Designing a helical minibinder against Escherichia coli QuuD

The site on QuuD, the prophage antitermination protein Q homolog of Escherichia coli, posed a problem of mixed chemistry. Aromatic and aliphatic side chains, spread over helices and loops, lay beside acidic and basic ones. A binder had to cover the oily surfaces without leaving polar groups cut off from both water and a partner.

Target sequence: MRDIQMVLERWGAWAANNHEDVTWSSIAAGFKGLITSKVKSRPQCCDDDAMIICGCMARLKKNNSDLHDLLVDYYVVGMTFMSLAGKHCCSDGYIGKRLQKAEGIIEGMLMALDIRLEMDIVVNNSN

The starting binder, with three helices and 78 residues: SMADRFRQIRDEMEAIYFEGKRRGPAVVLPRLKRVAQRAARLQEEEEEEELDEEELEEIEELKEEINNWKIRFYFLMQ

The predicted pose of the binder on its target:
Amino acid sequence: MRDIQMVLERWGAWAANNHEDVTWSSIAAGFKGLITSKVKSRPQCCDDDAMIICGCMARLKKNNSDLHDLLVDYYVVGMTFMSLAGKHCCSDGYIGKRLQKAEGIIEGMLMALDIRLEMDIVVNNSN
Amino acid sequence: SMADRFRQIRDEMEAIYFEGKRRGPAVVLPRLKRVAQRAARLQEEEEEEELDEEELEEIEELKEEINNWKIRFYFLMQ
């Protein structure tokens, strides 16, 4: 039994701080200094877990780009339900239903591949 | 004002994102590179200016918004 919301929260924090490649590096240099301490303080997952979730996100993008974009806005950018509802000109309830669908798709991918994450162990074992 | 100039960058980033989503992100990379250069210069100019706390707070919020558009564009490319 996995807390998919906790998984995506920690992945989102990781993604907010870890998004570079060769094509992006010259562009990223211009925005250096825009990352705030608030973004850096969010609890992150380890790199290995993040790579697994990134693979799931890539598959989601190919099959349902709108749900992919919703997960990015909610978990990486940190938008509220209210802000998302305004952006999409819809109700908070509709945003909630679409978010649950996206979360379920990611959970299903992890379950189907019998994937274990480091995050699955860590939450209550510090002591 | 300095805040107005950051707001122009935030608005341009949004426009770049939606054009890139519509036409493909590669089409807008030259435009994005130019905005990134403007952002770098503006940050250098900001360091040299004396700004009150109200304007500094507004600029910090605008920087967060610009970073959010940068993140969205990154995922658009993936």
């Amino acid at each position: 039994m996995r807390d998919i919301q906790m998984v995506l929260e920690r992945w989102g924090a990781w993604a907010a701080n870890n998004h570079e490649d060769v094509t992006w590096s010259s562009i990223a240099a211009g925005f250096k200094g825009l990352i705030t301490s608030k973004v850096k303080s969010r609890p992150q997952c380890c790199d290995d877990d993040a790579m697994i979730i990134c693979g799931c996100m890539a598959r989601l993008k190919k099959n349902n780009s709108d749900l992919h974009d919703l997960l990015v806005d909610y978990y990486v950018v940190g938008m509220t339900f209210m802000s998302l509802a305004g952006k999409h000109c819809c109700s908070d309830g509709y945003i909630g239903k679409r978010l649950q669908k996206a979360e379920g798709i990611i959970e299903g991918m992890l379950m189907a591949l019998d994937i274990r994450l480091e995050m699955d162990i860590v939450v209550n074992n510090s002591n | 004002s300095m805040a107005d100039r950051f707001r122009q960058i935030r608005d341009e980033m949004e426009a770049i994102y939606f054009e890139g989503k519509r036409r493909g992100p590669a089409v807008v990379l030259p435009r994005l590179k130019r905005v990134a250069q403007r952002a770098a210069r503006l940050q250098e100019e900001e360091e040299e200016e004396e700004l009150d706390e109200e304007e500094l707070e507004e600029i910090e919020e605008l920087k967060e918004e610009i970073n959010n558009w940068k993140i969205r564009f990154y995922f658009l490319m993936q």

All structures were computer models, and all effects on binding were predicted by scoring them rather than measured. Each variant carried mutations in the binder and was compared with its parent, the best design up to that point.

1. Met13Trp, Leu32Ile, Phe75Gln and Leu76Trp were predicted to diminish binding greatly, and were dropped. In the parent, binder Phe75 lay against target Trp11, Ala15, His68, Val72 and Val76, while binder Met13 and Leu32 both met target Phe31. A polar glutamine probably suited the largely hydrophobic surroundings of position 75 poorly. However, the variant could not be placed reliably on the target, so its contacts remained unknown.

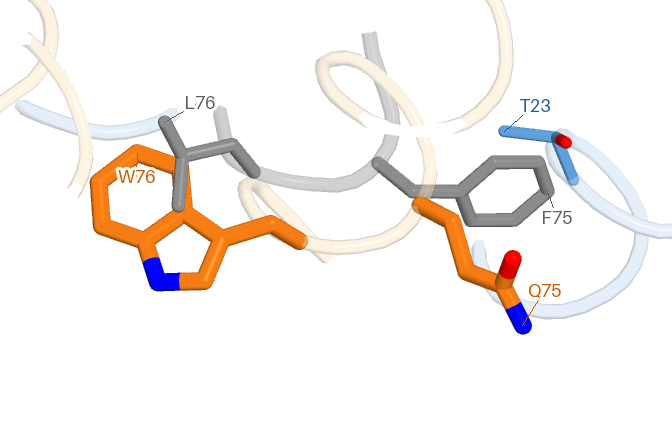
Phe75Gln and Leu76Trp near target Thr23, with the old binder laid onto the new pose, old side chains in gray, new ones in orange and the target in blue. Only one of the repeated predictions is pictured each time, with dashes for its possible hydrogen bonds; the discussion ignores those that don't recur across predictions.

2. With Arg72Lys and Gln78Asp, predicted binding was weaker, and the parent stayed. The lysine preserved arginine's salt bridge to target Asp73 and its contact with target Val77. The aspartate lost the backbone hydrogen bond between position 78 and target Lys61, and binder Leu32 and Lys70 left target Trp24. Conserving the charge at position 72 was therefore not enough to protect this variant.

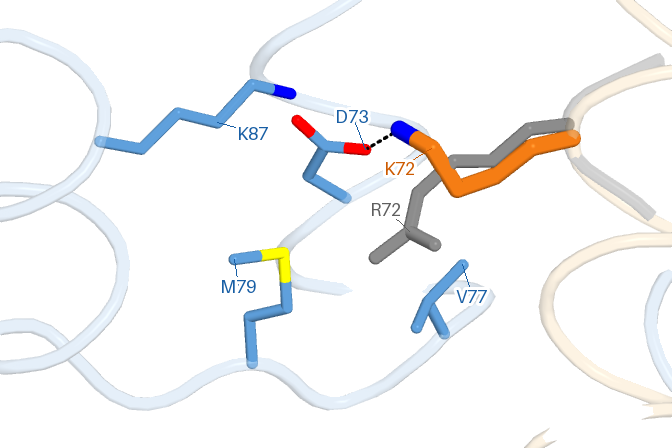
Arg72Lys with target Asp73, Val77, Met79 and Lys87.

3. Ala36Gly, Gln43Met and Phe73Leu were predicted to boost binding, and all were carried forward. Methionine reached target Gly33 as well as Leu34, and the new leucine still met target Trp24. Glycine gave up most of alanine's contact with target Phe31. A flexible, nonpolar methionine may have fitted the target loop better than glutamine, but the three effects could not be separated.

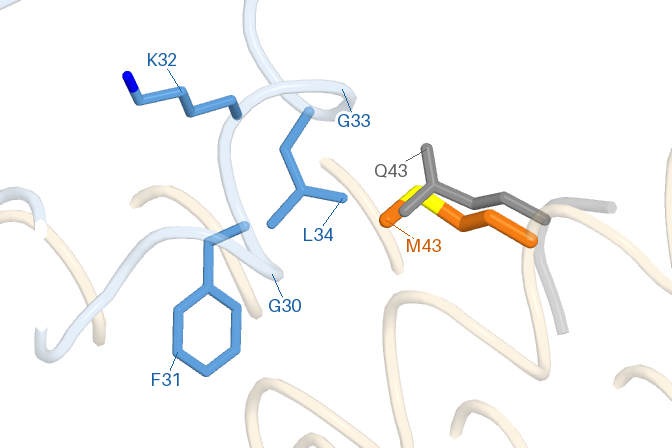
Gln43Met beside the target stretch from Gly30 to Leu34.

4. Leu29Arg and Asn67Lys left predicted binding about the same and were not adopted. Arginine maintained the contact with target Ile27 and added Thr23, plausibly because its hydrocarbon stem could stand in for leucine. Position 67 only grazed the target with either side chain. Elsewhere, new hydrogen bonds to target Gly30 and Thr36 may have offset lost contacts, including a salt bridge to target Lys38.

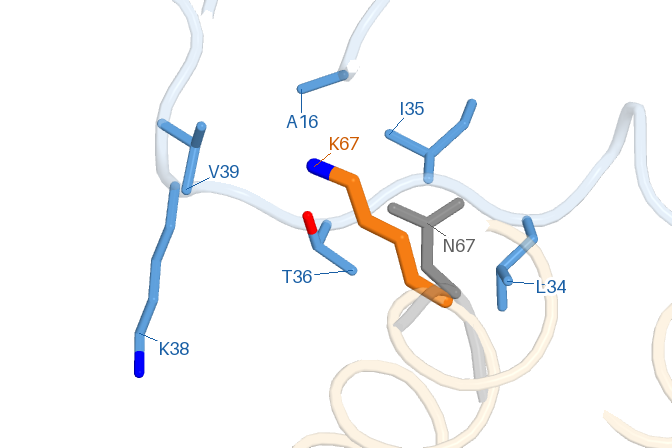
Asn67Lys with target Ala16, Leu34, Ile35, Thr36, Lys38 and Val39.

5. The variant with Lys63Tyr, Asn68Met, Lys70Leu and Arg72Ile was far inferior by the score and was discarded. Binder Tyr63 still met target Leu34, and binder Met68 added target Met79. But leucine at 70 no longer reached target His19, and isoleucine at 72 could not form the salt bridge to target Asp73. Replacing so many polar groups with nonpolar ones may have deprived the target's polar edge of partners.

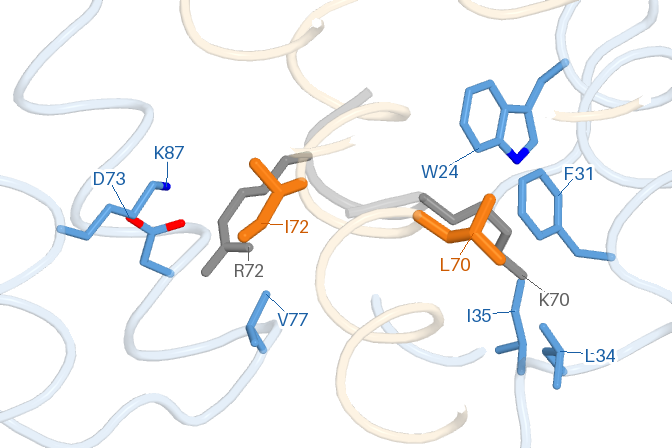
Lys70Leu and Arg72Ile with target residues including Trp24, Phe31, Asp73 and Val77.

6. Phe6Tyr and Leu56Lys made the modelled interaction slightly stronger, and this variant became the parent. Neither position had a consistent target contact before or after. Elsewhere, binder Met43 shifted from target Gly33 to Phe31, and binder Asn67 met target Ile35. Any benefit of the more polar side chains was presumably indirect.

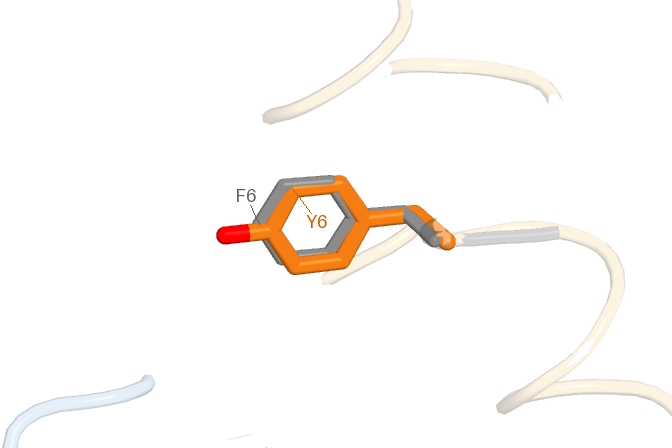
Phe6Tyr, with no target residue near enough to be drawn.

7. After Gly36Met and Arg72Met, the design was predicted to bind worse, so neither was kept. Methionine at 36 reached target Trp24, Ala28 and Phe31, but binder Met13 and Leu32 lost their own contacts with that phenylalanine, which suggested crowding. Methionine at 72 gave up the salt bridge to target Asp73 and only brushed the nearby surface. Either change could have caused the decline.

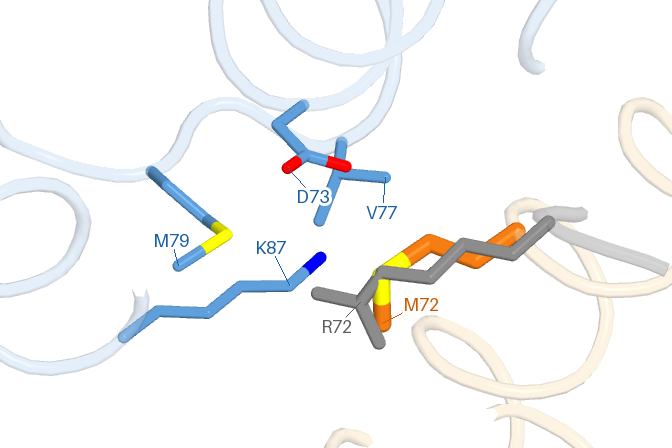
Arg72Met with target Asp73, Val77, Met79 and Lys87.

8. Ala39Trp and Met77Leu made little difference to the score, and the parent was retained. Tryptophan kept alanine's contact with target Phe31, extended to Leu34 and formed a hydrogen bond to the target backbone at Lys32. Leucine met target Trp24 as methionine had. Binder Leu32 lost target Trp24 and binder Ala40 lost target Gly30, so the pair seemed mainly to redistribute contact.

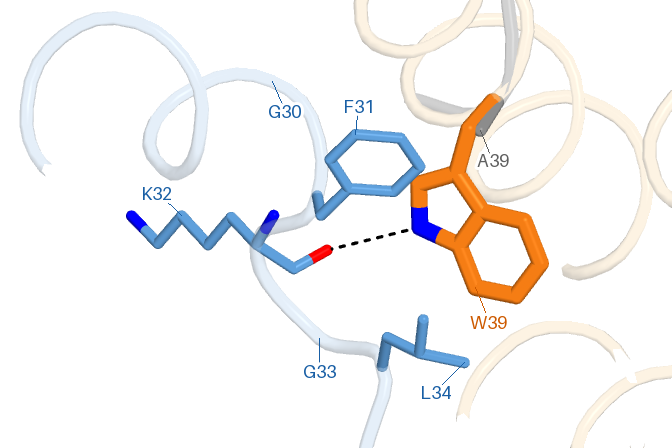
Ala39Trp beside target Gly30 through Leu34.

9. The modelled interaction got weaker with Leu29Phe, Met43Ser and Lys70Leu, which were set aside. Phenylalanine added target Thr23 to the existing Ile27 contact, and leucine at 70 still lay against target Trp24 and Phe31. Serine exchanged methionine's contacts with target Phe31 and Leu34 for a hydrogen bond to the backbone of target Gly33. That bond may have been poor compensation for uncovering hydrophobic surface.

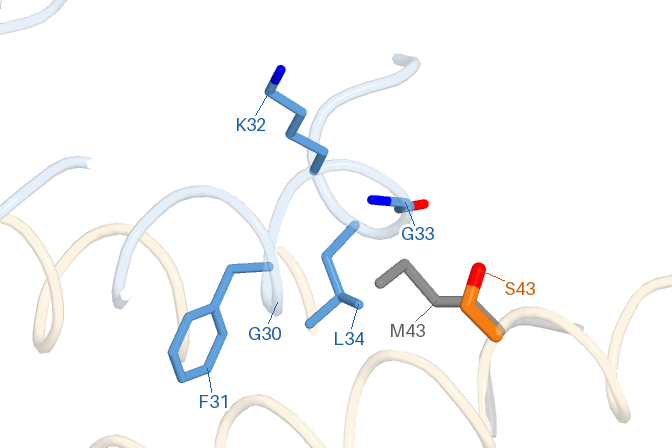
Met43Ser beside target Gly30 through Leu34.

10. Phe18Asn, Glu49Ala and Asn67Lys left predicted binding essentially unchanged and were not carried forward. Binder position 18, in the first helix, and position 49, in a loop, had no lasting target contact in either form. Lysine at 67 lost asparagine's contact with target Ile35 and only skimmed Leu34, suggesting that the lost contact contributed little.

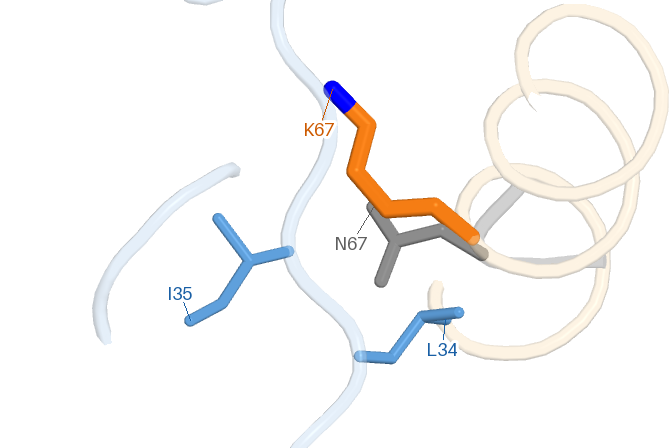
Asn67Lys with target Leu34 and Ile35.

11. With Lys33Thr, Gly36Ser and Gln78Asn, predicted binding was much weaker, and the variant was rejected. Position 33 remained marginal to the interface. Serine brought a hydroxyl group up against nonpolar target Ile27 and Phe31, and binder Leu32 again lost that phenylalanine. Asparagine, like aspartate in variant 2, lost the backbone hydrogen bond to target Lys61. Both crowding at 36 and a loosened C terminus were plausible causes.

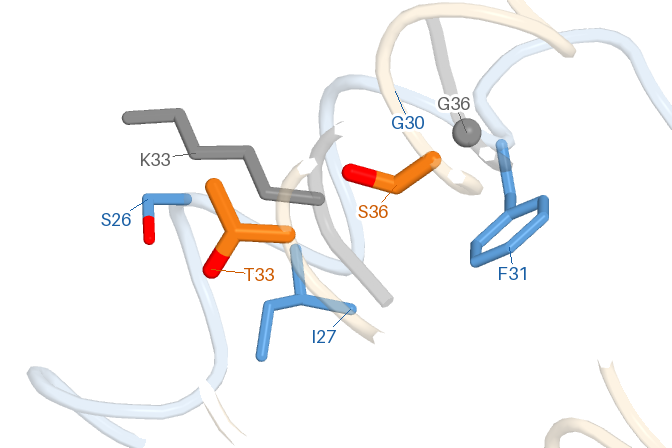
Gly36Ser and Lys33Thr with target Ser26, Ile27, Gly30 and Phe31.

12. The variant with Asn67Arg and Lys70Tyr was about level with the parent by the score and did not replace it. Tyrosine kept lysine's contacts with target Trp24 and Phe31, added His19, Ala28 and Ile35, and hydrogen-bonded to the tryptophan. Arginine formed a hydrogen bond to the backbone of target Leu34 but came close to positively charged target Lys38. That repulsion, with contacts lost by binder Met43 and Ile66, may have cancelled the gains.

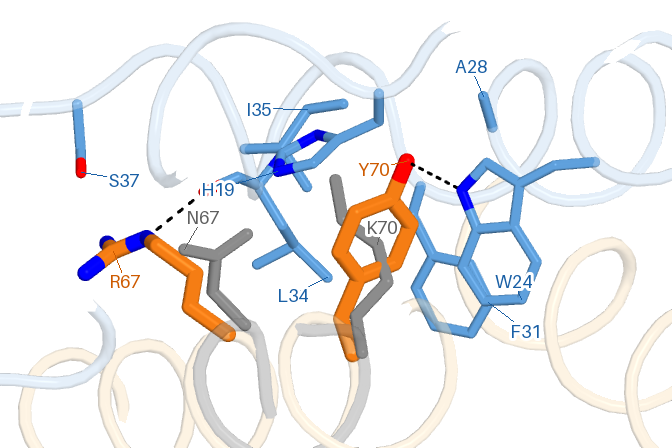
Lys70Tyr and Asn67Arg with target His19, Trp24, Ala28, Phe31, Leu34, Ile35 and Ser37.

13. Ile16Leu, Val27Ala, Leu29Arg and Asn67Lys produced no clear change in the modelled interaction, so the parent stood. Binder positions 16 and 27 made no regular contact with the target. Arginine at 29 again took over leucine's contact with target Ile27, while lysine at 67 drew away from target Ile35. As in variant 4, these two positions appeared to tolerate long, basic side chains.

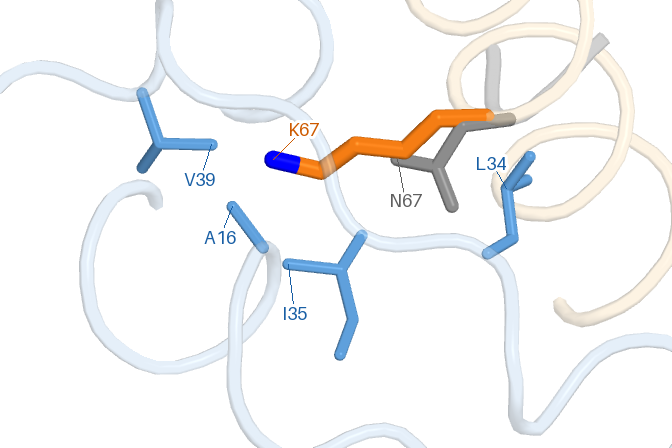
Asn67Lys with target Ala16, Leu34, Ile35 and Val39.

14. Gln8Glu, Met43Leu and Asn67His were predicted to diminish binding and were dropped. Leucine held target Leu34 but met Gly33 in place of Phe31. Histidine traded target Ile35 for a hydrogen bond to the backbone of target Ala16, and position 8 stayed out of contact. Branched leucine may have fitted less well than methionine, but similar contact shifts occurred in neutral variants, so the cause was unclear.

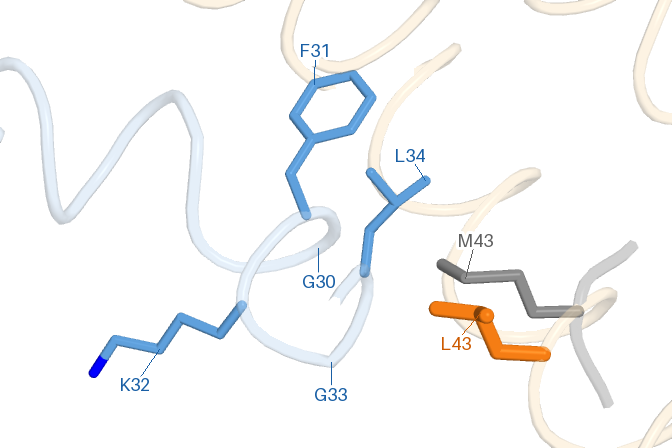
Met43Leu beside target Gly30 through Leu34.

15. With Met13Ala, Leu29Ala and Asn67Arg, the design was predicted to bind about as well as the parent, which was kept. Alanine at 13 lost target Phe31, although binder Val35 gained contact with that ring and perhaps compensated. Alanine at 29 still reached target Ile27, and arginine exchanged target Ile35 for a hydrogen bond to the backbone of target Ala16. Neither shortened side chain appeared essential.

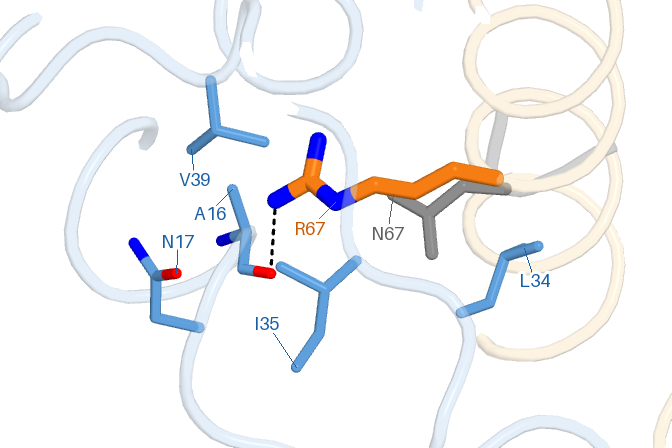
Asn67Arg with target Ala16, Asn17, Leu34, Ile35 and Val39.

16. The combination of Leu29Arg, Glu48Lys, Glu61Ala and Asn67Lys was superior by the score and became the parent. Arginine kept target Ile27, lysine at 67 lost target Ile35, and binder Glu64 gained a hydrogen bond to target Thr36. The mutations at 29 and 67 had brought no gain in variants 4 and 13, which pointed toward the removed glutamates, although neither of those positions steadily touched the target. A more positive binder may have suited the site's acidic residues, but the direct contacts did not explain the gain.

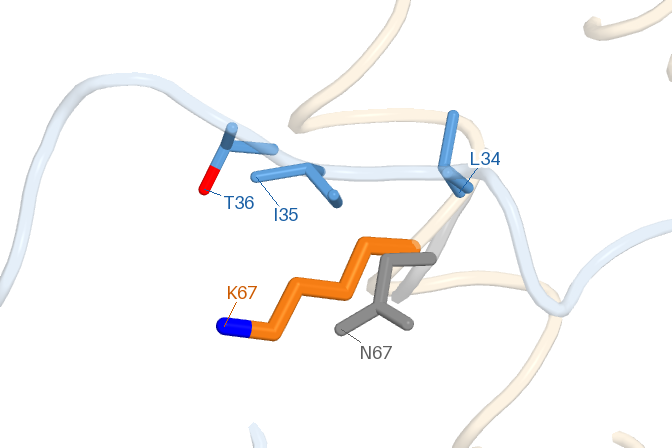
Asn67Lys with target Leu34, Ile35 and Thr36.

17. Val35Tyr, Arg72Tyr and Tyr74Asn made the modelled interaction far weaker and were rejected. Tyrosine at 35 met target Phe31 more fully, and tyrosine at 72 replaced the salt bridge to target Asp73 with a hydrogen bond. Asparagine at 74 lost target His19 while hydrogen-bonding to target Thr23 and Trp24. The new bonds apparently did not repay the loss of a charge pair and of the ring at 74, and binder Leu32, Ala40 and Lys63 also lost contacts.

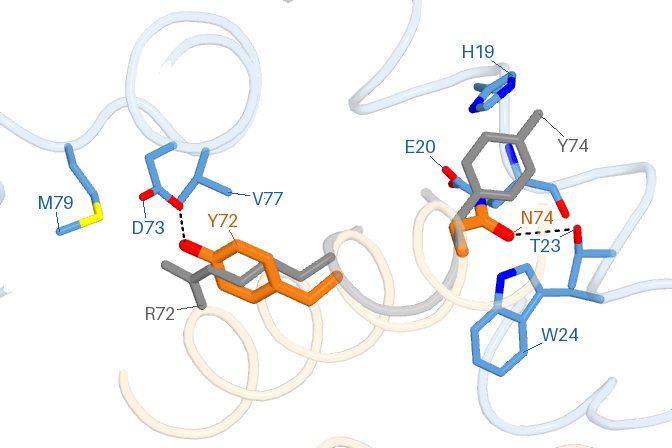
Arg72Tyr and Tyr74Asn with target residues including His19, Thr23, Trp24 and Asp73.

Variant 16 was the best design overall. It was predicted to bind far better than the starting binder, and its interface was modelled with confidence. It carried Ala36Gly, Gln43Met and Phe73Leu from variant 3, Phe6Tyr and Leu56Lys from variant 6, and its own Leu29Arg, Glu48Lys, Glu61Ala and Asn67Lys.

Final sequence: SMADRYRQIRDEMEAIYFEGKRRGPAVVRPRLKRVGQRAARLMEEEEKEELDEEEKEEIEALKEEIKNWKIRLYFLMQ

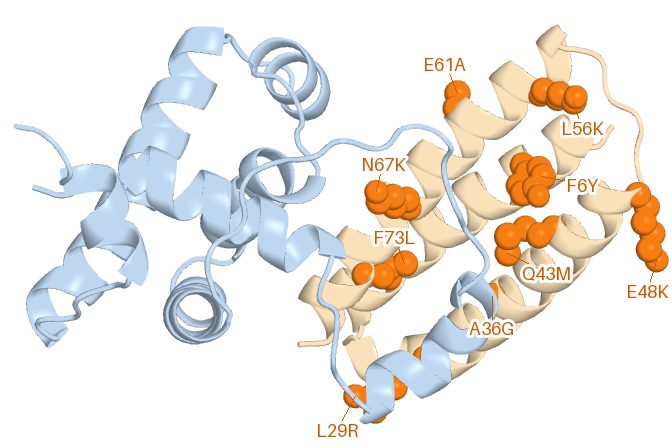
The final complex, with the target in pale blue, the binder in pale orange and side chains that differ from the start as orange spheres.

The predictions favored a binder whose second and third helices covered two hydrophobic areas. Target Trp24, Ile27, Phe31 and Leu34 were met by nonpolar or aromatic binder residues: Leu32, Ala39, Met43, Ile66, Leu73, Tyr74 and Met77. The area around target Trp11, Val72, Val76 and Val77 took binder Phe75 and Ile71. At the edges, binder Arg72 and Lys21 paired with target Asp73 and Asp69, respectively, and the binder's C-terminal backbone hydrogen-bonded to target Lys61.

Because mutations always came in groups, preferences at single positions remained inferences. In the binder, the predictions favored glycine at 36, flexible methionine at 43, aromatic rings at 74 and 75, glutamine at 78 and arginine at 72, where every replacement, even lysine, accompanied weaker predicted binding. Position 70 accepted lysine or tyrosine, each with a nonpolar body and a polar tip, whereas both variants with leucine there scored lower. Positions 29 and 67 were comparatively permissive, and fewer acidic residues outside the interface may have helped. The predictions argued against crowding target Phe31 from position 36, loosening the C terminus, and trading hydrophobic cover or the salt bridge to target Asp73 for extra hydrogen bonds.